# Mutational analysis of a minibinder against a DUF995 domain-containing protein

A tyrosine on a beta strand, accompanied by two tryptophans, distinguishes the binding site on this DUF995 domain-containing protein from Hyphomicrobiales. The design set against it was a helical minibinder of 77 residues.

Target sequence: MRTTILWLAFVACIPCAHAQANPSAITLDQLFNICESRSVSESASRGEQLGWQRLSEAEFDEWRSAFVNYNGGSVEVIGWRRGEPERSDSLSFWVAEGPNGHKACYYSASDAAGLLEALSQRIGKPDSLDKNEVVISAHWKTGSSEVYYSQAGAGALVNISSPD

Starting binder: MDLTLDTPEDKRKFIKLILTFRKQDREGFIEYFMALDFVLKQYRNALSDEVAKSIKEEIKKNPSDEELVEFLEEQLK

Co-folded model of the target and the binder:
Amino acid sequence: MRTTILWLAFVACIPCAHAQANPSAITLDQLFNICESRSVSESASRGEQLGWQRLSEAEFDEWRSAFVNYNGGSVEVIGWRRGEPERSDSLSFWVAEGPNGHKACYYSASDAAGLLEALSQRIGKPDSLDKNEVVISAHWKTGSSEVYYSQAGAGALVNISSPD
Amino acid sequence: MDLTLDTPEDKRKFIKLILTFRKQDREGFIEYFMALDFVLKQYRNALSDEVAKSIKEEIKKNPSDEELVEFLEEQLK
């Protein structure tokens, strides 16, 4: 009685319950796993495990049209949202073909707290770290990939990109 | 942190933020367009939907920095 109940209380610390009953915030392991996908199809399989809301094709229509008009070529994109629009996190992954062929993720966090530190713990000290009055920016080269961090207001963006 | 557009300094910072993200764009318009949604979201309480839409439409025209600053200053009057 004394050990099992106490252990369950400790195990009830948080991560497992959040992942299954209510959508959890993404972990960096999940982020990099999705962003290392080789195709939109592969990222779809990985991203479904988040339990987030899948963004519709219509939500990307304007963005996709702007890409083709500006760059030429083609792009395939998928995305997910967690939370209310004004406090949401979002993740997009795309594969672009043609003149500017690449793969990329764009992770938007509504709360930047601890994210720069967590990235630095995972992938090392940034190769550059810059601040101005409105933005904190960091950049890492990690193998063939690049990671960019930008923080503005309470939120942050993480871009992970690689050549196709 | 409340991002407002009440003072001339607030407006200058907003314009600087837009230009900073455009300068950081490495992969063309697509990354900037997604960053633009992020920036405008930080100002959702200070920008009307109509003004936010006008900013997105102007940026699609790929204006020069000078043209974009003039446009933004006019929108923020």
């Amino acid at each position: 009685m004394r050990t099992t109940i106490l252990w369950l209380a400790f195990v009830a610390c948080i991560p497992c319950a959040h992942a299954q009953a209510n959508p959890s915030a993404i972990t960096l392991d999940q982020l990099f796993n999705i962003c290392e996908s080789r195709s939109v199809s592969e990222s779809a399989s990985r991203g479904e495990q988040l339990g987030w809301q899948r963004l519709s094709e219509a939500e990307f229509d304007e963005w996709r049209s702007a890409f083709v008009n500006y760059n030429g070529g083609s792009v395939e994109v998928i995305g997910w949202r967690r939370g209310e629009p004004e406090r949401s996190d979002s993740l997009s992954f795309w594969v672009a073909e043609g003149p500017n062929g690449h793969k990329a993720c764009y992770y938007s966090a509504s709360d930047a707290a601890g994210l720069l530190e967590a990235l630095s713990q995972r992938i090392g000290k940034p190769d550059s770290l810059d601040k101005n009055e409105v933005v904190i920016s960091a950049h890492w080269k990690t193998g063939s990939s690049e990671v960019y961090y930008s923080q503005a207001g309470a939120g942050a963006l993480v871009n992970i990109s690689s050549p196709d | 942190m409340d991002l407002t557009l009440d003072t001339p300094e607030d407006k200058r910072k907003f314009i600087k933020l837009i230009l900073t993200f455009r300068k950081q764009d490495r992969e063309g318009f697509i990354e900037y367009f997604m960053a633009l949604d992020f920036v405008l979201k930080q100002y959702r309480n200070a920008l009307s939907d109509e003004v936010a839409k006008s900013i997105k439409e102007e940026i699609k025209k790929n204006p020069s920095d000078e043209e974009l600053v003039e446009f933004l200053e006019e929108q923020l009057k």

That tyrosine, target Y106, and the tryptophans W63 and W94 met the binder's second helix and the preceding loop. The first helix lay against target N132 to V135. All structures and binding effects described here were computed and await experimental confirmation.

(1) T20D replaced a first-helix threonine that rested on target V135. In simulations, the variant was predicted to bind less favorably than the starting design. The aspartate only grazed target N132, and binder R12 lost its salt bridge to target E133. A carboxylate probably suited neither the nonpolar valine nor the nearby glutamate.

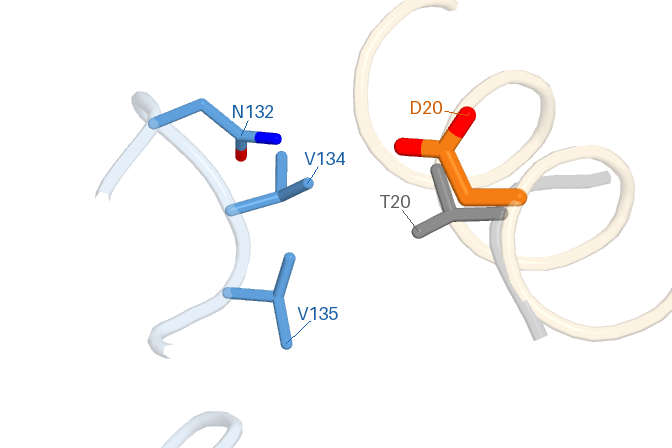
T20D is shown with the old side chain in gray, the new in orange, and target N132, V134 and V135 in blue. Dashes in these pictures mark polar contacts in a single prediction; a bond that most other predictions lack is treated as absent in the text.

(2) L3K, I30V and F38I altered two loop residues and one in the second helix. L3 had touched target G153, I30 target W63, F67 and W94, and F38 target A152 and G155 to L157. Predicted affinity slipped. K3 scarcely reached target G153, V30 kept only W63, and I38 met S108 and L157. Reduced nonpolar coverage was a plausible cause, although no mutation was isolated.

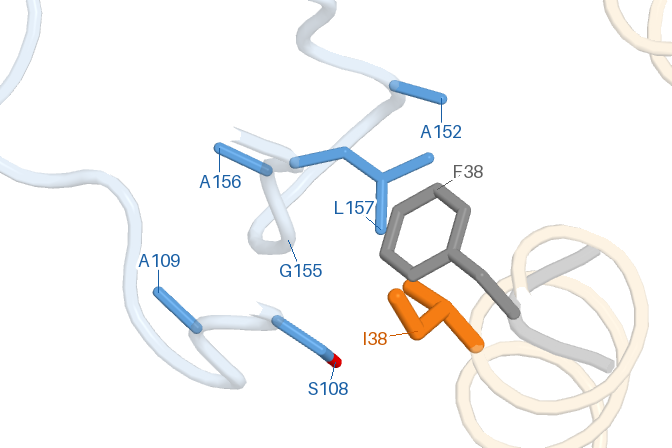
F38I is shown with target S108, A152, G155, A156 and L157.

(3) F33L, at a second-helix ring lying against target E62 and W63, was combined with F38I. Per the model, the pair lowered affinity sharply. L33 merely brushed target A66, while I38 again shifted to S108 and L157. Removing both rings may have left this helix poorly seated.

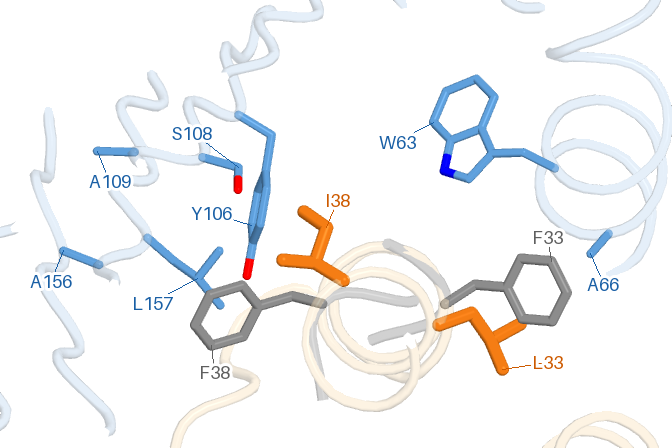
F38I and F33L are shown with target W63, A66, S108 and L157.

(4) K13M, K16Y and L17G changed the first helix. Both lysines had contacted target E133 and V134, K16 forming a salt bridge to E133, and L17 had covered target V134 and A152. The combination was predicted to be highly detrimental to binding. The variant could not be placed reliably, so its contacts were unknown. Lost charge pairing and a helix-destabilizing glycine were both possible causes.

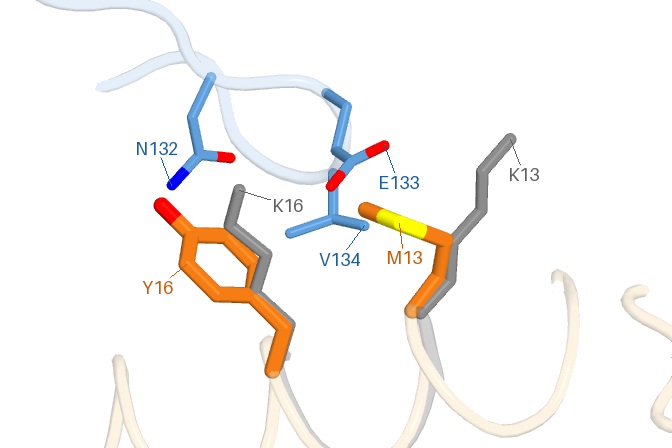
K16Y and K13M are overlaid on the earlier design's pose, beside target N132, E133 and V134.

(5) R26L, M34V and Q42T came together. Binder R26 had hydrogen-bonded to target Y148, N159 and S161, M34 had nestled among W63, S92, W94 and Y106, and Q42 had skimmed the region around A154. Bearing these substitutions, the binder was expected to bind less strongly. L26 and T42 made no lasting contact, and V34 retained only target W63 and Y106. Lost hydrogen bonds and shorter reach may both have contributed.

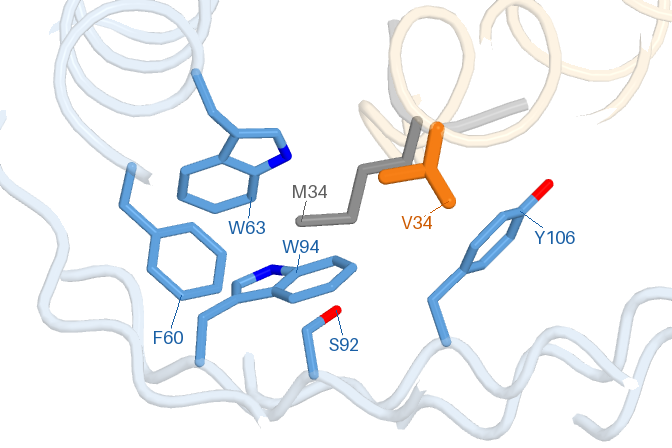
M34V is shown with target F60, W63, S92, W94 and Y106.

(6) F29M replaced a loop phenylalanine that lay against target A66 and Y70. Computed binding was essentially unchanged, and the starting design was retained. M29 lay instead against target Y148, and binder E31 gained target F67, perhaps offsetting contacts lost by binder F21 and R26.

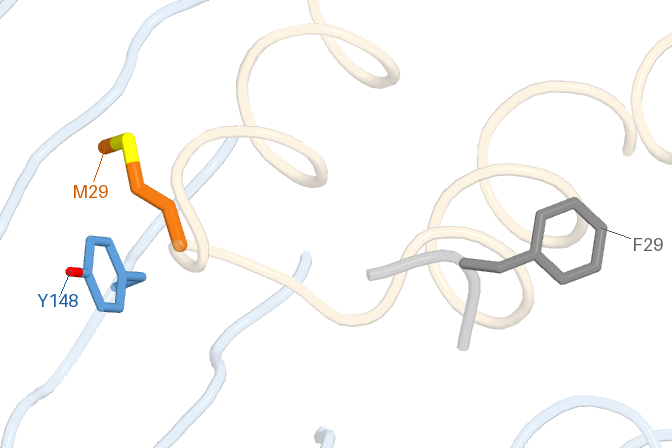
F29M is shown beside target Y148, with the old binder overlaid on the new pose.

(7) M1Q, Q24R and E31D changed the free amino terminus, a glutamine hydrogen-bonded to target S137 and S150, and a loop glutamate whose backbone bonded to target Y106. The variant was predicted to bind more favorably and became the best design so far. Q1 touched target A154, while R24 bonded to S137 and leaned on Y148. D31 kept the backbone bond, added another hydrogen bond to target Y106 and met W94. The shorter acid may have fitted the aromatic cluster better, but the credit could not be apportioned.

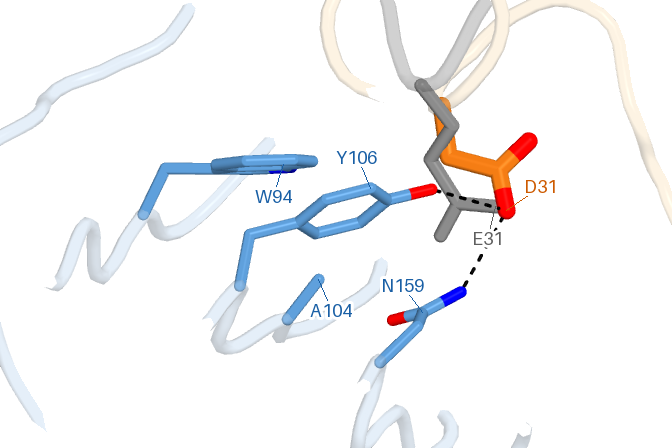
E31D is shown with target W94, A104, Y106 and N159.

(8) F29H was made in variant 7, where the phenylalanine touched target Y70. Predicted affinity climbed, and the mutation was carried forward. H29 lay against target Y148 with a backbone hydrogen bond to N159, and binder R24 gained a bond to target S150. Since methionine had also reached Y148 without benefit, the compact polar ring probably helped by seating the loop.

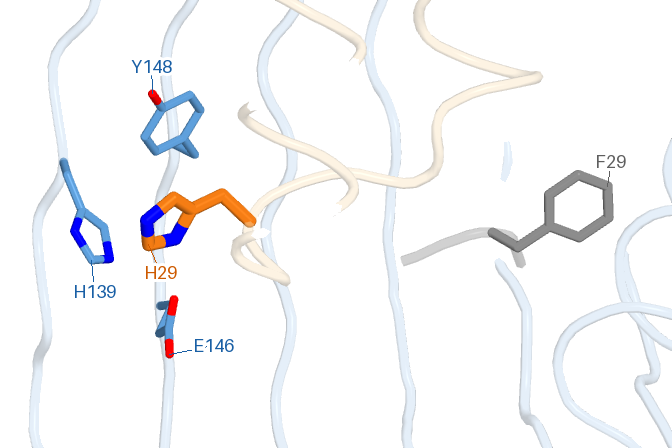
F29H is shown with target H139, E146 and Y148, the old binder overlaid on the new pose.

(9) D2Y, H29P and A35S replaced an aspartate without stable contacts, the histidine engaging target Y148 and N159, and an alanine grazing target L157. According to the model, they probably lowered affinity. S35 bonded to target Y106, but Y2 and P29 made only glancing contacts. Loss of the histidine's interactions may have outweighed the new bond.

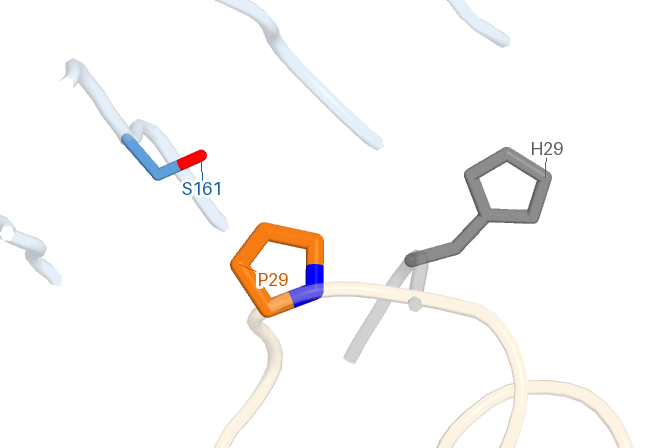
H29P is shown near target S161, with the old binder overlaid on the new pose.

(10) R24Q and F38L were applied to variant 8. The arginine had bonded to target S137, Y148 and S150, and the phenylalanine had covered A152 and G155 to L157. The pair was predicted to benefit binding, giving a new best design so far. Q24 kept the bonds to target Y148 and S150, L38 touched only G155 and A156, and binder T20 gained a bond to target N132. The smaller side chains may have let the helices settle better, despite fewer contacts of their own.

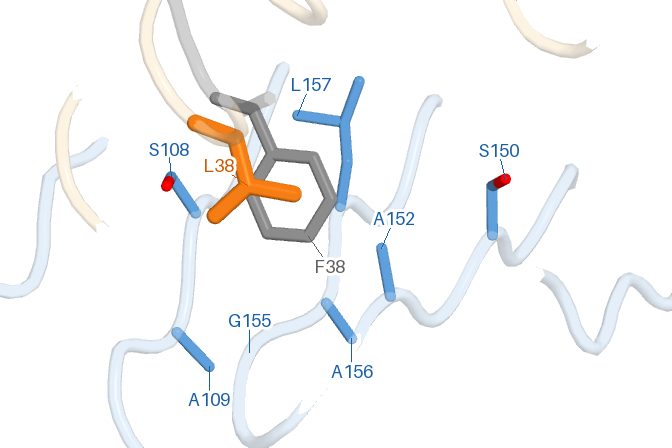
F38L is shown with target A152, G155, A156 and L157.

(11) D25N, G28N and M34S changed two residues without stable target contacts and the methionine lying against target W63, W94 and Y106. With them, the binder was expected to bind far less strongly than variant 10. N25 remained free and N28 reached target Y148, which binder H29 lost, while S34 kept only Y106. As with valine, a short residue at position 34 probably underfilled the aromatic cluster, although replacing the loop glycine could also have mattered.

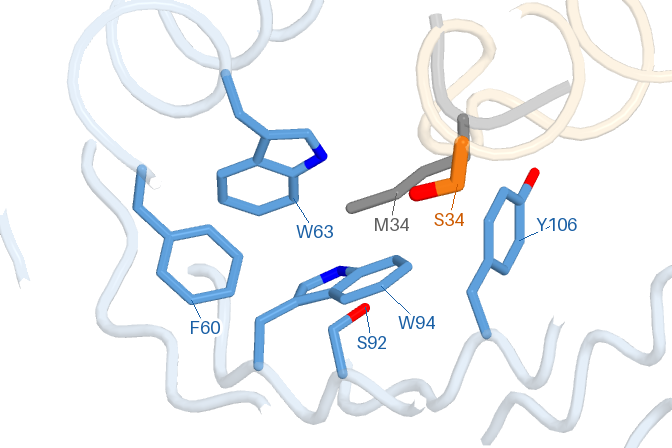
M34S is shown with target F60, W63, S92, W94 and Y106.

(12) F33Y, A35S and K60L altered a ring touching target A66, the alanine near target L157, and a third-helix lysine salt-bridged to target E62. Computed binding stayed about level, and variant 10 was kept. Y33 bonded to target E62 and met W63, S35 bonded to Y106, and L60 disengaged. These changes either cancelled or individually mattered little.

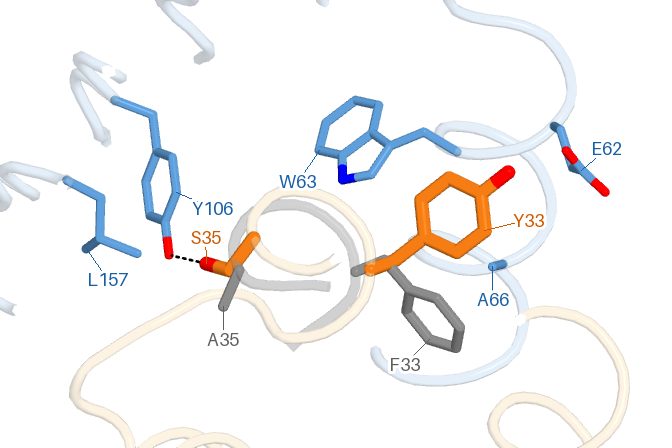
F33Y and A35S are shown with target E62, W63, A66, Y106 and L157.

(13) H29P, L38F and K60L replaced the histidine on target Y148, the leucine on G155 and A156, and the lysine paired with E62. In simulations, this variant was predicted to bind much less favorably than the best design so far. Yet P29 preserved the histidine's contacts and F38 regained target A152 and L157, while L60 brushed A66. Binder F21 and Q42 lost contacts with target A152, but the contacts did not readily explain so large a decline.

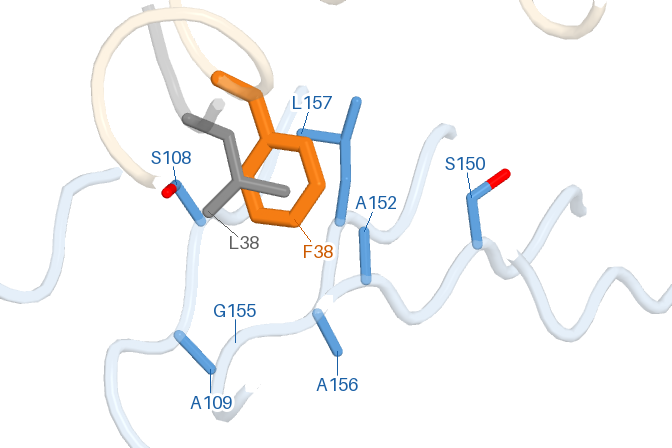
L38F is shown with target A152, G155, A156 and L157.

(14) K60L alone removed the lysine that paired with target E62. Predicted affinity was roughly preserved, and variant 10 again stood. The leucine only skirted target A66. The salt bridge apparently contributed little, as is common for ion pairs exposed to water.

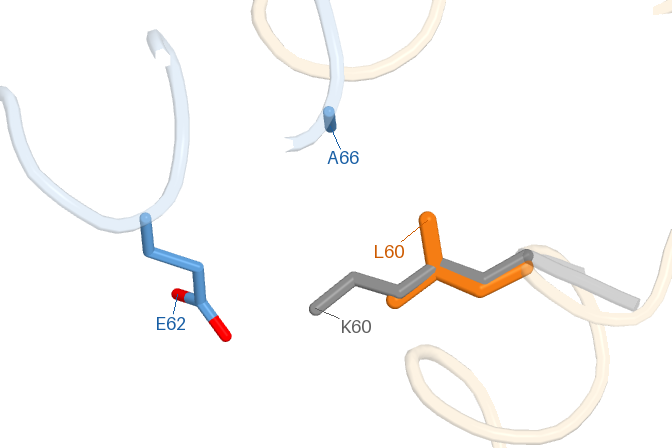
K60L is shown with target E62 and A66.

(15) Q24R and K60L replaced the glutamine bonded to target Y148 and S150 and the same lysine. The model indicated a large loss of affinity. R24 bonded only to target S137, L60 rested on A66, and binder T20 lost its bond to target N132. Because K60L alone was neutral, arginine was the likely cause, perhaps by displacing the first helix. Variant 7 may therefore have improved despite its arginine.

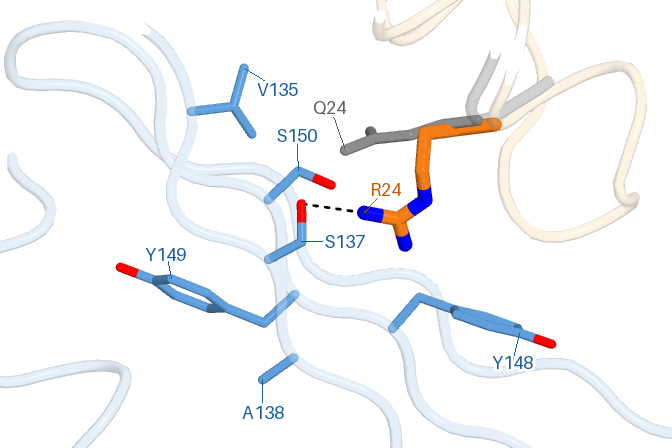
Q24R is shown with target V135, S137, Y148 and S150.

Variant 10 was the best design overall, with predicted binding far better than that of the starting design. It carried M1Q, F29H, E31D and F38L, position 24 having returned to glutamine.

Final binder: QDLTLDTPEDKRKFIKLILTFRKQDREGHIDYFMALDLVLKQYRNALSDEVAKSIKEEIKKNPSDEELVEFLEEQLK

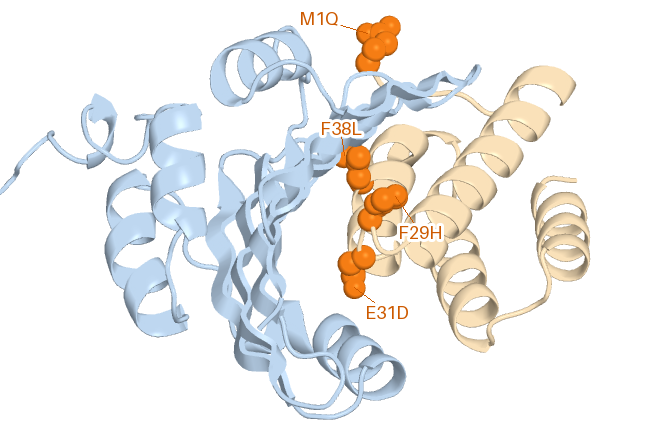
The final complex is shown with the target in pale blue, the binder in pale orange, and side chains differing from the start as orange spheres.

The predictions favored a binder that meets target W63, W94 and Y106 with aspartate at position 31 and a long, nonpolar methionine at 34. Against target Y148, they favored histidine at 29, the only gain traced to a single mutation, and glutamine at 24. Leucine at 38 appeared to suit target G155 and A156. In the first helix, the favored design kept basic residues at 12 and 16 for target E133, leucine at 17 for V134, and threonine at 20 for N132 and V135. The binder's lysine at 60 was dispensable. The predictions argued most directly against aspartate at 20 and arginine at 24. Less certainly, since they were tested only in combinations, they disfavored short residues at 34, proline at 29, isoleucine at 38, and replacing binder K13, K16 and L17 together.